The antibody Fv in this study covers a patch of β-strands on a bacterial MoaD/ThiS family protein, together with neighbouring loops, a short helical stretch and the C-terminal tail. The surface mixes hydrophobic side chains with charged groups and exposed backbone. All structures and binding effects described here come from computation rather than experiment.

Target sequence: MQIVLRSNFDIAGMQGGDTVELREGASVRSLLDLVAQRCQLTLIDSKSGQIKGSDFTIILNGKEYPFWPQGLATPLQDADVVQILVMPLAGG

Starting Fv: VH: QVQLVQSGSELKKPGASVKVSCKASEYTFTFYYMNWVKQAPGQGFEWMGWIFTFNGKPTYAQGFTGRFVFSLDTSVSTAYLQISSLKAEDTATYYCANGLNGVINYWGQGTTVTVSS VL: DVVMTQTPPSLPVNPGEPASISCRSSQSVLYSDGNNYLHWYLQKPGQSPQLLIYKASNRASGVPDRFSGSGSGTDFTLKISWVEAEDVGVYFCSQQSESGVTFGGGTKLEIK

Predicted structure:
Amino acid sequence: MQIVLRSNFDIAGMQGGDTVELREGASVRSLLDLVAQRCQLTLIDSKSGQIKGSDFTIILNGKEYPFWPQGLATPLQDADVVQILVMPLAGG
Amino acid sequence: QVQLVQSGSELKKPGASVKVSCKASEYTFTFYYMNWVKQAPGQGFEWMGWIFTFNGKPTYAQGFTGRFVFSLDTSVSTAYLQISSLKAEDTATYYCANGLNGVINYWGQGTTVTVSS
Amino acid sequence: DVVMTQTPPSLPVNPGEPASISCRSSQSVLYSDGNNYLHWYLQKPGQSPQLLIYKASNRASGVPDRFSGSGSGTDFTLKISWVEAEDVGVYFCSQQSESGVTFGGGTKLEIK
Repeated sequence: MQIVLRSNFDIAGMQGGDTVELREGASVRSLLDLVAQRCQLTLIDSKSGQIKGSDFTIILNGKEYPFWPQGLATPLQDADVVQILVMPLAGG
Repeated sequence: QVQLVQSGSELKKPGASVKVSCKASEYTFTFYYMNWVKQAPGQGFEWMGWIFTFNGKPTYAQGFTGRFVFSLDTSVSTAYLQISSLKAEDTATYYCANGLNGVINYWGQGTTVTVSS
Repeated sequence: DVVMTQTPPSLPVNPGEPASISCRSSQSVLYSDGNNYLHWYLQKPGQSPQLLIYKASNRASGVPDRFSGSGSGTDFTLKISWVEAEDVGVYFCSQQSESGVTFGGGTKLEIK
């Protein structure tokens, strides 16, 4: 399946269109692991298994990470749009 | 400094339409939600919904799914609220406000729409 | 819909005295990331709202340390350790959930 990936930072191995191919039934976690590997970034806190604080904002089809009922285990579907943003506008 | 500058206040008759603009500056417009919030005279706030600026997909709160339309022009970093078939109860100040990380942060100055016969 | 109940609706205070405002949500606003998506705003007379406190206890940039937020789950408190004349206005809590945003009814802080 093809996932539309958008970021405000460069991801190594990405080409025009900013799409990523994943196996059917892959989760958001699988996508984030791939991105973390390609960018040499740590996106997920190894102790909690959650997204690291306010350093990153992850958005799936217009919904932010903390509001996904299945969390990082949320299954992706073909043509899903995922945005990964670093150092976004802080609430303060 | 992030700025959200809204169009000027308007006096309208029932049945007319209004289009409020909200021009954003000093941040990347397409990375943030744009919220619309209603404040009726002497009252608190009602969240009307937001628009996902990446693809222009609106989400409307319950009660705002009919006569209200959110739209964008990303070439000029501007969000719009259109209200059709105006009613007296639409008299309010309308705010645009950007949001991310589960927080509404910066607010426009507000646009007062007055609907009177 | 998440209902936000804010008390008191009006809060007259002498300068230099503490103030406390309560906000209760009809359901928990604590999410799996450990954050409470409960925020506080101030609307000064004739102005648009400004963010004071986000995610229950974090002060927004430029907000004096006499403002503090506390609470978790459904019960939250905004405290002003001493009130100054510039603090006059209407204070609102808000929450954000998967179904959107709702606001408390507001607390009008006034100088006696």

Binder residues are marked HC (heavy chain) or LC (light chain), and unmarked residues belong to the target. Numbering is sequential along each chain.

At the outset, HC Thr30 hydrogen-bonds to Arg6, while HC Phe31, HC Phe52, HC Phe54 and HC Leu100 lie against the strands. The CDR-H3 backbone hydrogen-bonds to Glu64. LC Tyr31 and LC Tyr37 cover the helical Pro66 and Phe67, and HC Tyr27 and HC Tyr32 meet Leu89 in the tail. This design is the first baseline, and any variant that improves on the baseline replaces it.

## Variant 1: HC F54Y/V103K

This pair is predicted to bind more tightly and becomes the baseline. In CDR-H2, HC Tyr54 keeps the phenylalanine's contacts with Arg6 and Val81 and also reaches Val4. In CDR-H3, HC Lys103 grazes Gly91, where valine had no steady partner. HC Phe52 loses contact with Ile59. Broader coverage of the strands may explain the gain, but neither mutation is tested alone.

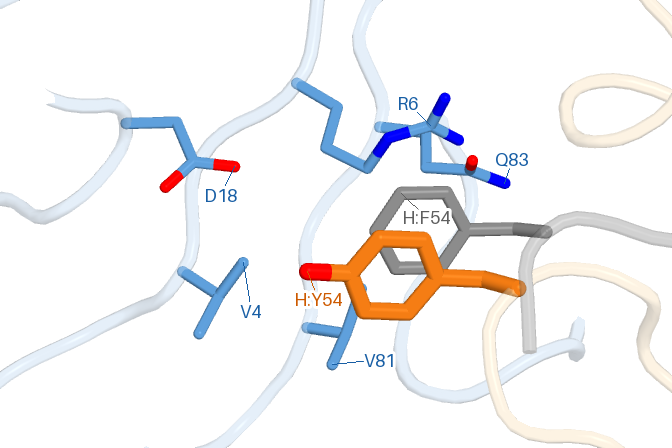
HC F54Y near Val4, Arg6 and Val81, with the old side chain gray, the new one orange and target residues blue. Each close-up shows one of several predicted models, with close polar atoms joined by dashes; the description keeps to bonds found in a majority of the models.

## Variant 2: HC Y33P/LC Y31F

Predicted binding tightens again, and both mutations are carried forward. HC Tyr33 in CDR-H1 hydrogen-bonds to the backbone of Gly62 and Glu64, whereas proline only brushes Gly62. LC Phe31 rests on Pro66 and Phe67 as the tyrosine did, suggesting that this nonpolar patch needs no hydroxyl. Elsewhere, HC Val2 and HC Tyr27 settle against Leu89, and HC Tyr32 replaces HC Leu100 at Leu85. This repacking may offset the lost hydrogen bonds.

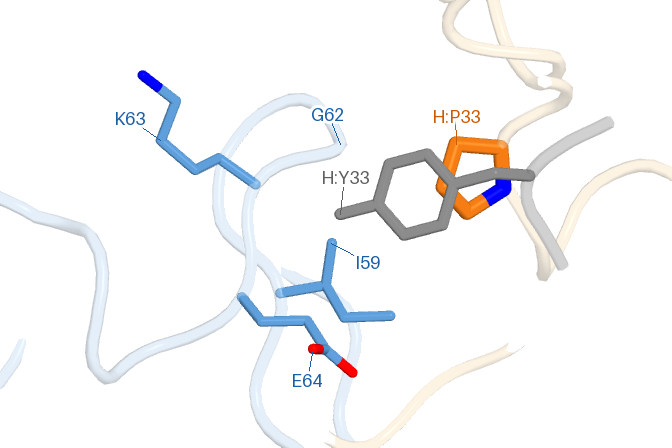
HC Y33P beside Ile59, Gly62, Lys63 and Glu64.

## Variant 3: HC G102N/LC S32A

The variant is predicted to bind about as tightly as the baseline, which stays in place. HC Asn102 retains glycine's backbone hydrogen bond to Glu64 and adds packing against Glu64, Pro66 and Phe67. However, LC Ala32 gives up the serine's hydrogen bond to Gln50, HC Phe52 leaves Gln83, and HC Leu100 leaves Thr57 and Glu64. The gains and losses appear to cancel.

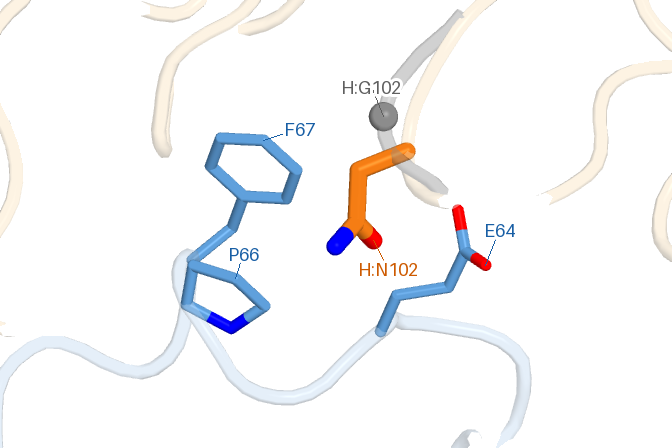
HC G102N with Glu64, Pro66 and Phe67.

## Variant 4: HC F52N/N101M

With these mutations the Fv is predicted to bind far more weakly. HC Phe52 spans Asn61, Gly62, Val81 and Gln83, but the smaller asparagine scarcely reaches Asn61 and Gly62. HC Met101 keeps the backbone bond to Glu64 while losing the asparagine's hydrogen bond to Thr57, and LC Glu98 parts from Pro69. In this background, nothing seems to replace the lost aromatic surface and polar contact.

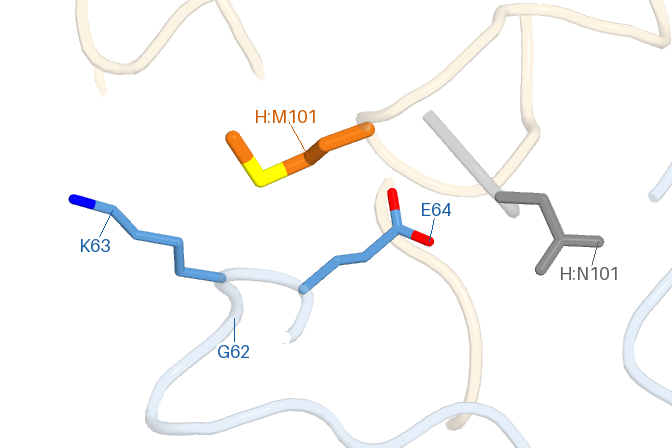
HC N101M near Gly62, Lys63 and Glu64, with the old binder laid onto the new pose.

## Variant 5: HC T30Q/W50S/Y54D

Much weaker binding is predicted here. HC Gln30 loses the threonine's hydrogen bonds to Arg6, and HC Ser50 loses the tryptophan's contact with Gly62. HC Asp54 forms a salt bridge with Arg6 in place of ring packing across Val4, Arg6 and Val81. The pose shifts, adding contacts at Ile59 and Tyr65 but shedding others at Leu89 and Arg6. A complementary charge apparently cannot repay these combined losses.

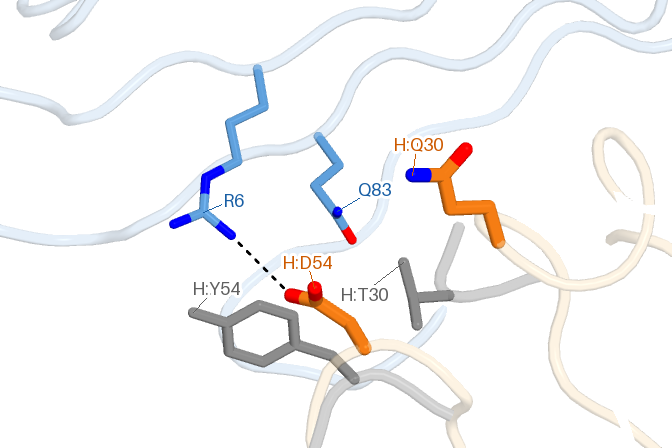
HC Y54D/T30Q near Arg6 and Gln83, with the old binder superimposed on the new pose.

## Variant 6: HC F52H/N105Q/Y106S

This variant is predicted to bind more weakly. HC His52 holds Asn61 and Val81 but lacks the phenylalanine's reach to Gly62 and Gln83. At the tail, HC Gln105 only skims Ala90 and Gly91, where asparagine lay against Gly91, and HC Ser106 loses the tyrosine's hydrogen bond to the Ala90 backbone. Loosening at either site could be responsible.

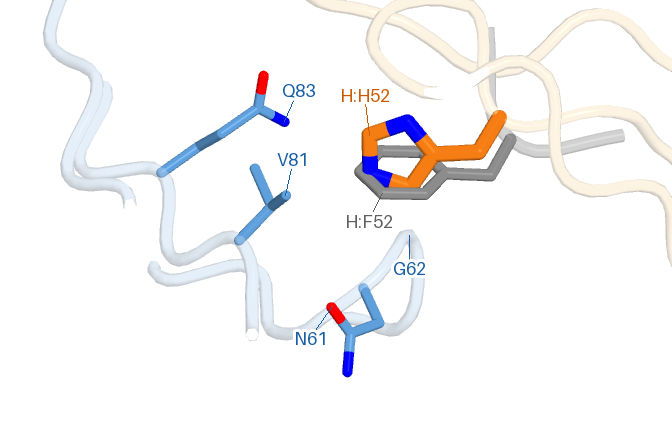
HC F52H among Asn61, Gly62, Val81 and Gln83.

## Variant 7: HC F52G/LC E98D

The double mutant is predicted to bind far more weakly. Glycine removes the HC Phe52 side chain and all its steady contacts. LC Asp98, shorter than glutamate, still meets Phe67 but loses Pro69 and a backbone hydrogen bond to Lys63. A new contact between LC Tyr54 and Gly92 seems small compensation for this and for the space the ring probably leaves empty.

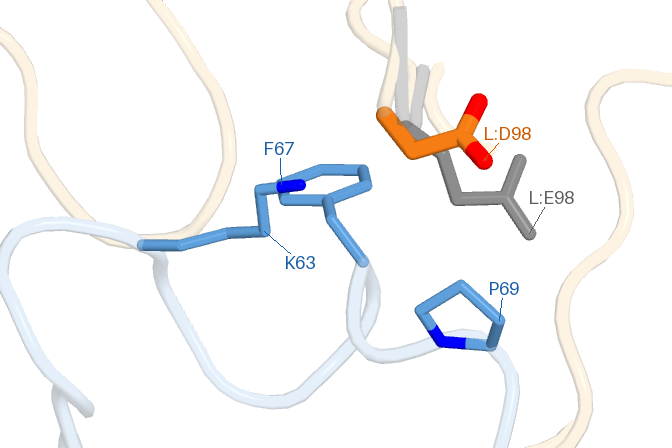
LC E98D with Lys63, Phe67 and Pro69.

## Variant 8: HC F31Y/L100F

These mutations weaken predicted binding greatly. HC Tyr31 keeps much of the phenylalanine's seat on Arg6 and Leu85, touches Asn8 and hydrogen-bonds to the Ser7 backbone. HC Leu100 fits against Thr57, Ile59, Glu64 and Pro88, whereas HC Phe100 contacts Leu89 instead. A rigid ring may not fit the site that branched leucine fills, although a cost from the added hydroxyl cannot be excluded.

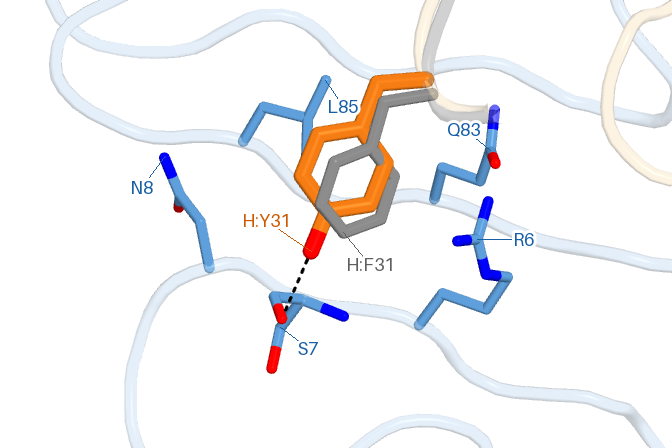
HC F31Y beside Arg6, Ser7, Asn8, Gln83 and Leu85.

## Variant 9: HC F31D/F52Q

Far weaker binding is again predicted. In the baseline, HC Phe31 covers Arg6, Ser7 and Leu85, and HC Phe52 bridges the Gly62 loop and the strand bearing Val81. The variant has no reliable modelled placement, so its contacts are unknown. Exchanging both rings for polar groups plausibly removes too much buried hydrophobic surface.

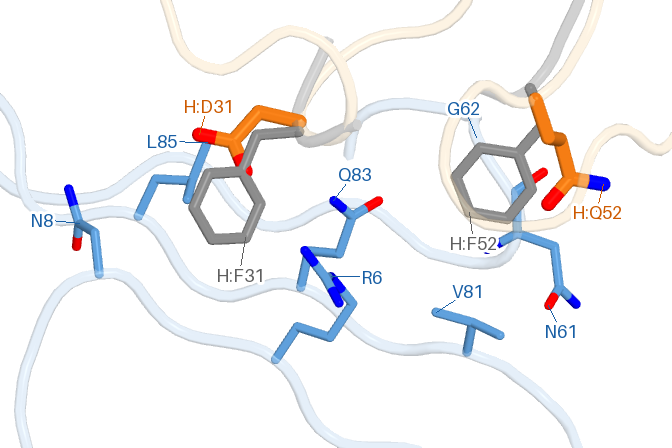
HC F31D/F52Q, with target residues including Arg6, Gly62, Val81 and Leu85.

## Variant 10: HC T30I/LC F31L/LC S61T

This combination is predicted to bind much more weakly. HC Ile30, lacking a hydroxyl, trades the bonds to Arg6 for a backbone bond to Gln83. HC Phe31 likewise moves from Arg6 to Gln83, and HC Leu100 loses Thr57 and Glu64. LC Leu31 still covers Pro66 and Phe67, and LC Thr61, like the serine, hardly engages the tail. The contacts point toward disruption around Arg6, without isolating it as the cause.

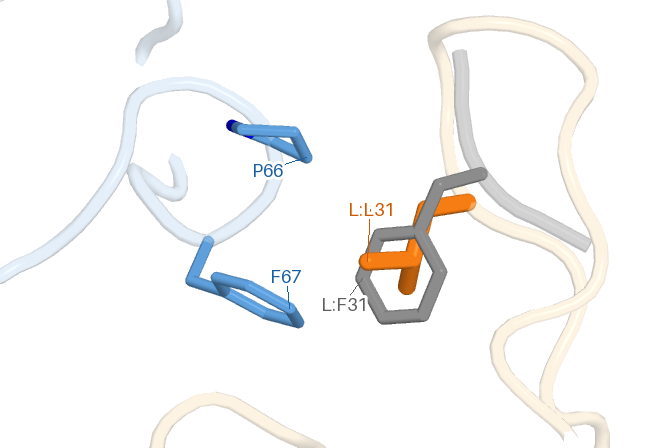
LC F31L against Pro66 and Phe67.

## Variant 11: HC F31N/F52Y

The Fv carrying this pair is predicted to bind more weakly. HC Asn31 hydrogen-bonds to Arg6 and Gln83 but forfeits the ring's packing on Arg6, Ser7 and Leu85. HC Tyr52 preserves contact with Asn61, Gly62 and Val81 and now hydrogen-bonds to Gln83. Such bonds compete with water and may be worth less than the nonpolar burial given up.

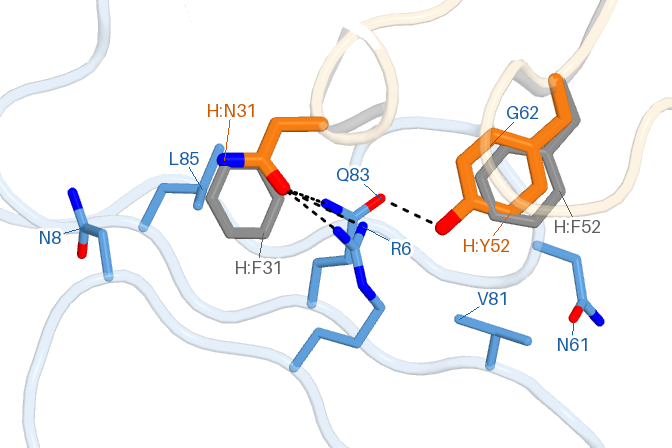
HC F52Y/F31N near Arg6, Asn61, Val81, Gln83 and Leu85.

## Variant 12: HC W50L/N101H/G102N

Predicted binding is far weaker, and no dependable pose emerges. In the baseline, HC Trp50 touches Gly62, HC Asn101 bonds to Thr57, and the backbones of HC Asn101 and HC Gly102 bond to Glu64. Because HC G102N is tolerated in variant 3, suspicion falls on the other mutations, or on crowding when adjacent CDR-H3 residues both grow.

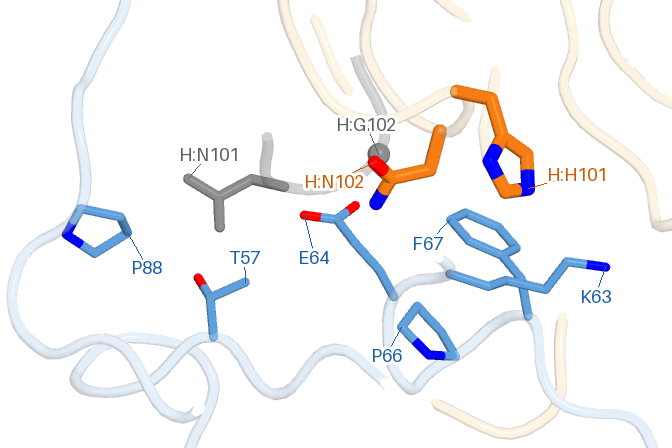
HC N101H/G102N near Thr57, Glu64 and Phe67, with the variant laid onto the earlier design's pose.

## Variant 13: HC P33Y/F52N/N101M

This variant is predicted to bind more tightly and becomes the baseline. The restored HC Tyr33 lies against Gly62 and hydrogen-bonds to its backbone, while HC Asn52 keeps only a glancing contact there. HC Met101 loses the bond to Thr57 but lies along Gly62 and Lys63, its backbone still bonded to Glu64. The tail gains contacts with HC Lys103, HC Asn105 and LC Tyr54. Meanwhile HC Val2 leaves Leu89, HC Trp50 leaves Gly62, and HC Tyr54 leaves Val4.

Only HC P33Y separates this design from variant 4, so that mutation reverses the outcome of HC F52N/N101M. Tyrosine may secure the Gly62 loop once HC Phe52 is gone, helping methionine to pack. Since variant 2 improves while losing the same tyrosine, its value appears to depend on its neighbours.

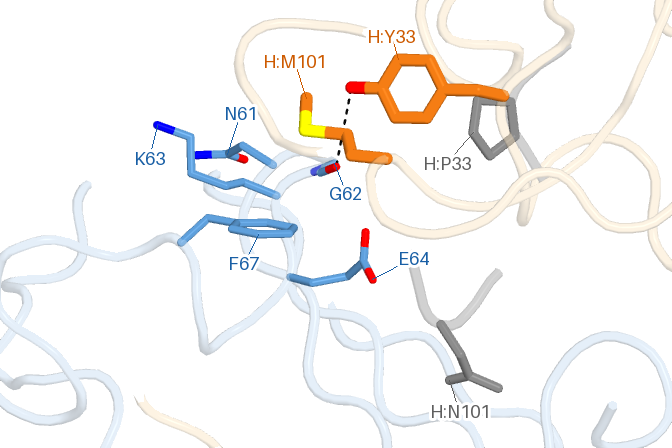
HC N101M/P33Y around Gly62, Lys63 and Glu64, with the old binder laid onto the new pose.

## Variant 14: HC Y32W/N98M/G99W

Against the new baseline, this variant is predicted to bind far more weakly. HC Tyr32 normally lies against Leu85, Pro88 and Leu89 and bonds to the Leu89 backbone. HC Asn98 also contacts Leu89, and HC Gly99 just reaches it. The variant cannot be placed with confidence, but the bulkier side chains may leave the tail too little room.

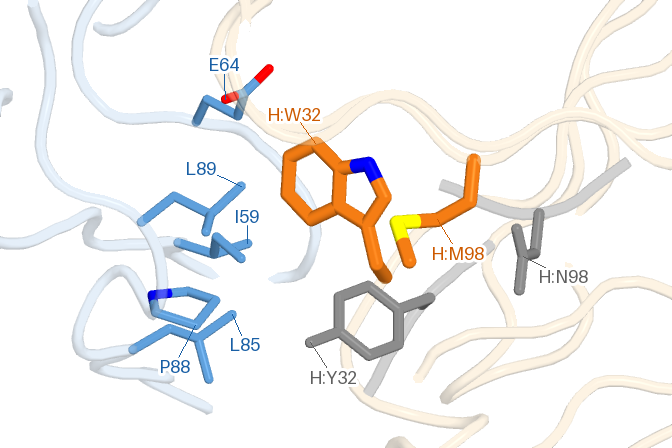
HC Y32W/N98M, with target residues including Leu85, Pro88 and Leu89.

## Variant 15: HC N98D/G99D

Much weaker binding is predicted for this pair, and the baseline stands. The mutations put adjacent negative charges where neutral residues border the hydrophobic Leu89. With no trustworthy pose, the explanation is tentative: burying carboxylates is costly, Glu64 may repel them, and the loop may need glycine's small size or flexibility.

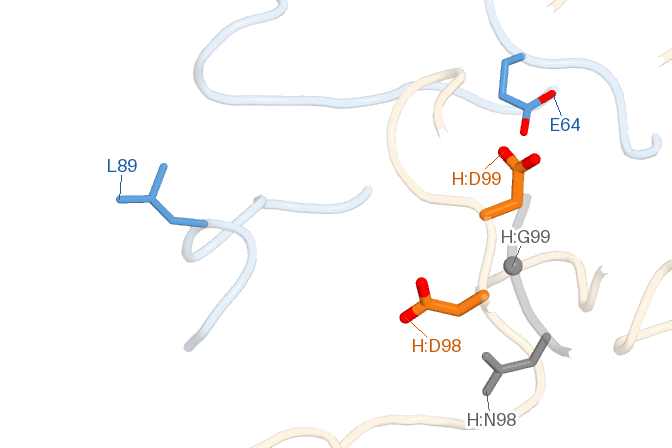
HC G99D/N98D with Glu64 and Leu89.

## What the target favors

The best design is variant 13, which differs from the start by HC F52N/F54Y/N101M/V103K and LC Y31F. It is predicted to bind far more tightly than the starting Fv, and its interface is modelled with confidence.

Final Fv: VH: QVQLVQSGSELKKPGASVKVSCKASEYTFTFYYMNWVKQAPGQGFEWMGWINTYNGKPTYAQGFTGRFVFSLDTSVSTAYLQISSLKAEDTATYYCANGLMGKINYWGQGTTVTVSS VL: DVVMTQTPPSLPVNPGEPASISCRSSQSVLFSDGNNYLHWYLQKPGQSPQLLIYKASNRASGVPDRFSGSGSGTDFTLKISWVEAEDVGVYFCSQQSESGVTFGGGTKLEIK

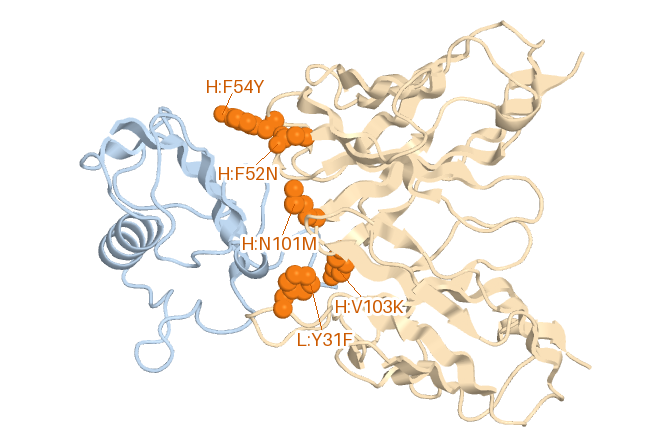
The final complex, with the target pale blue, the binder pale orange and side chains that differ from the start as orange spheres.

On the strands, the predictions favor a small hydrogen-bonding residue, HC Thr30, at Arg6, flanked by the aromatic HC Phe31 and HC Tyr54, with the aliphatic HC Leu100 over Ile59. The Gly62 loop appears to need an aromatic partner, either HC Phe52 or HC Tyr33 accompanied by HC Met101, while Glu64 takes hydrogen bonds from the CDR-H3 backbone. The helical Pro66 and Phe67 patch suits rings such as LC Phe31 and LC Tyr37. Along the tail, the favored arrangement puts HC Tyr32 and the compact, neutral HC Asn98 and HC Gly99 around Leu89, with HC Lys103 bonding to the Gly92 backbone.

The predictions argue against adding bulk or negative charge beside Leu89, loosening the hold on Arg6, or exchanging an interface ring for a small or polar residue unless a neighbour can take over its role. Because the mutations come in groups, these preferences apply most securely to combinations of residues.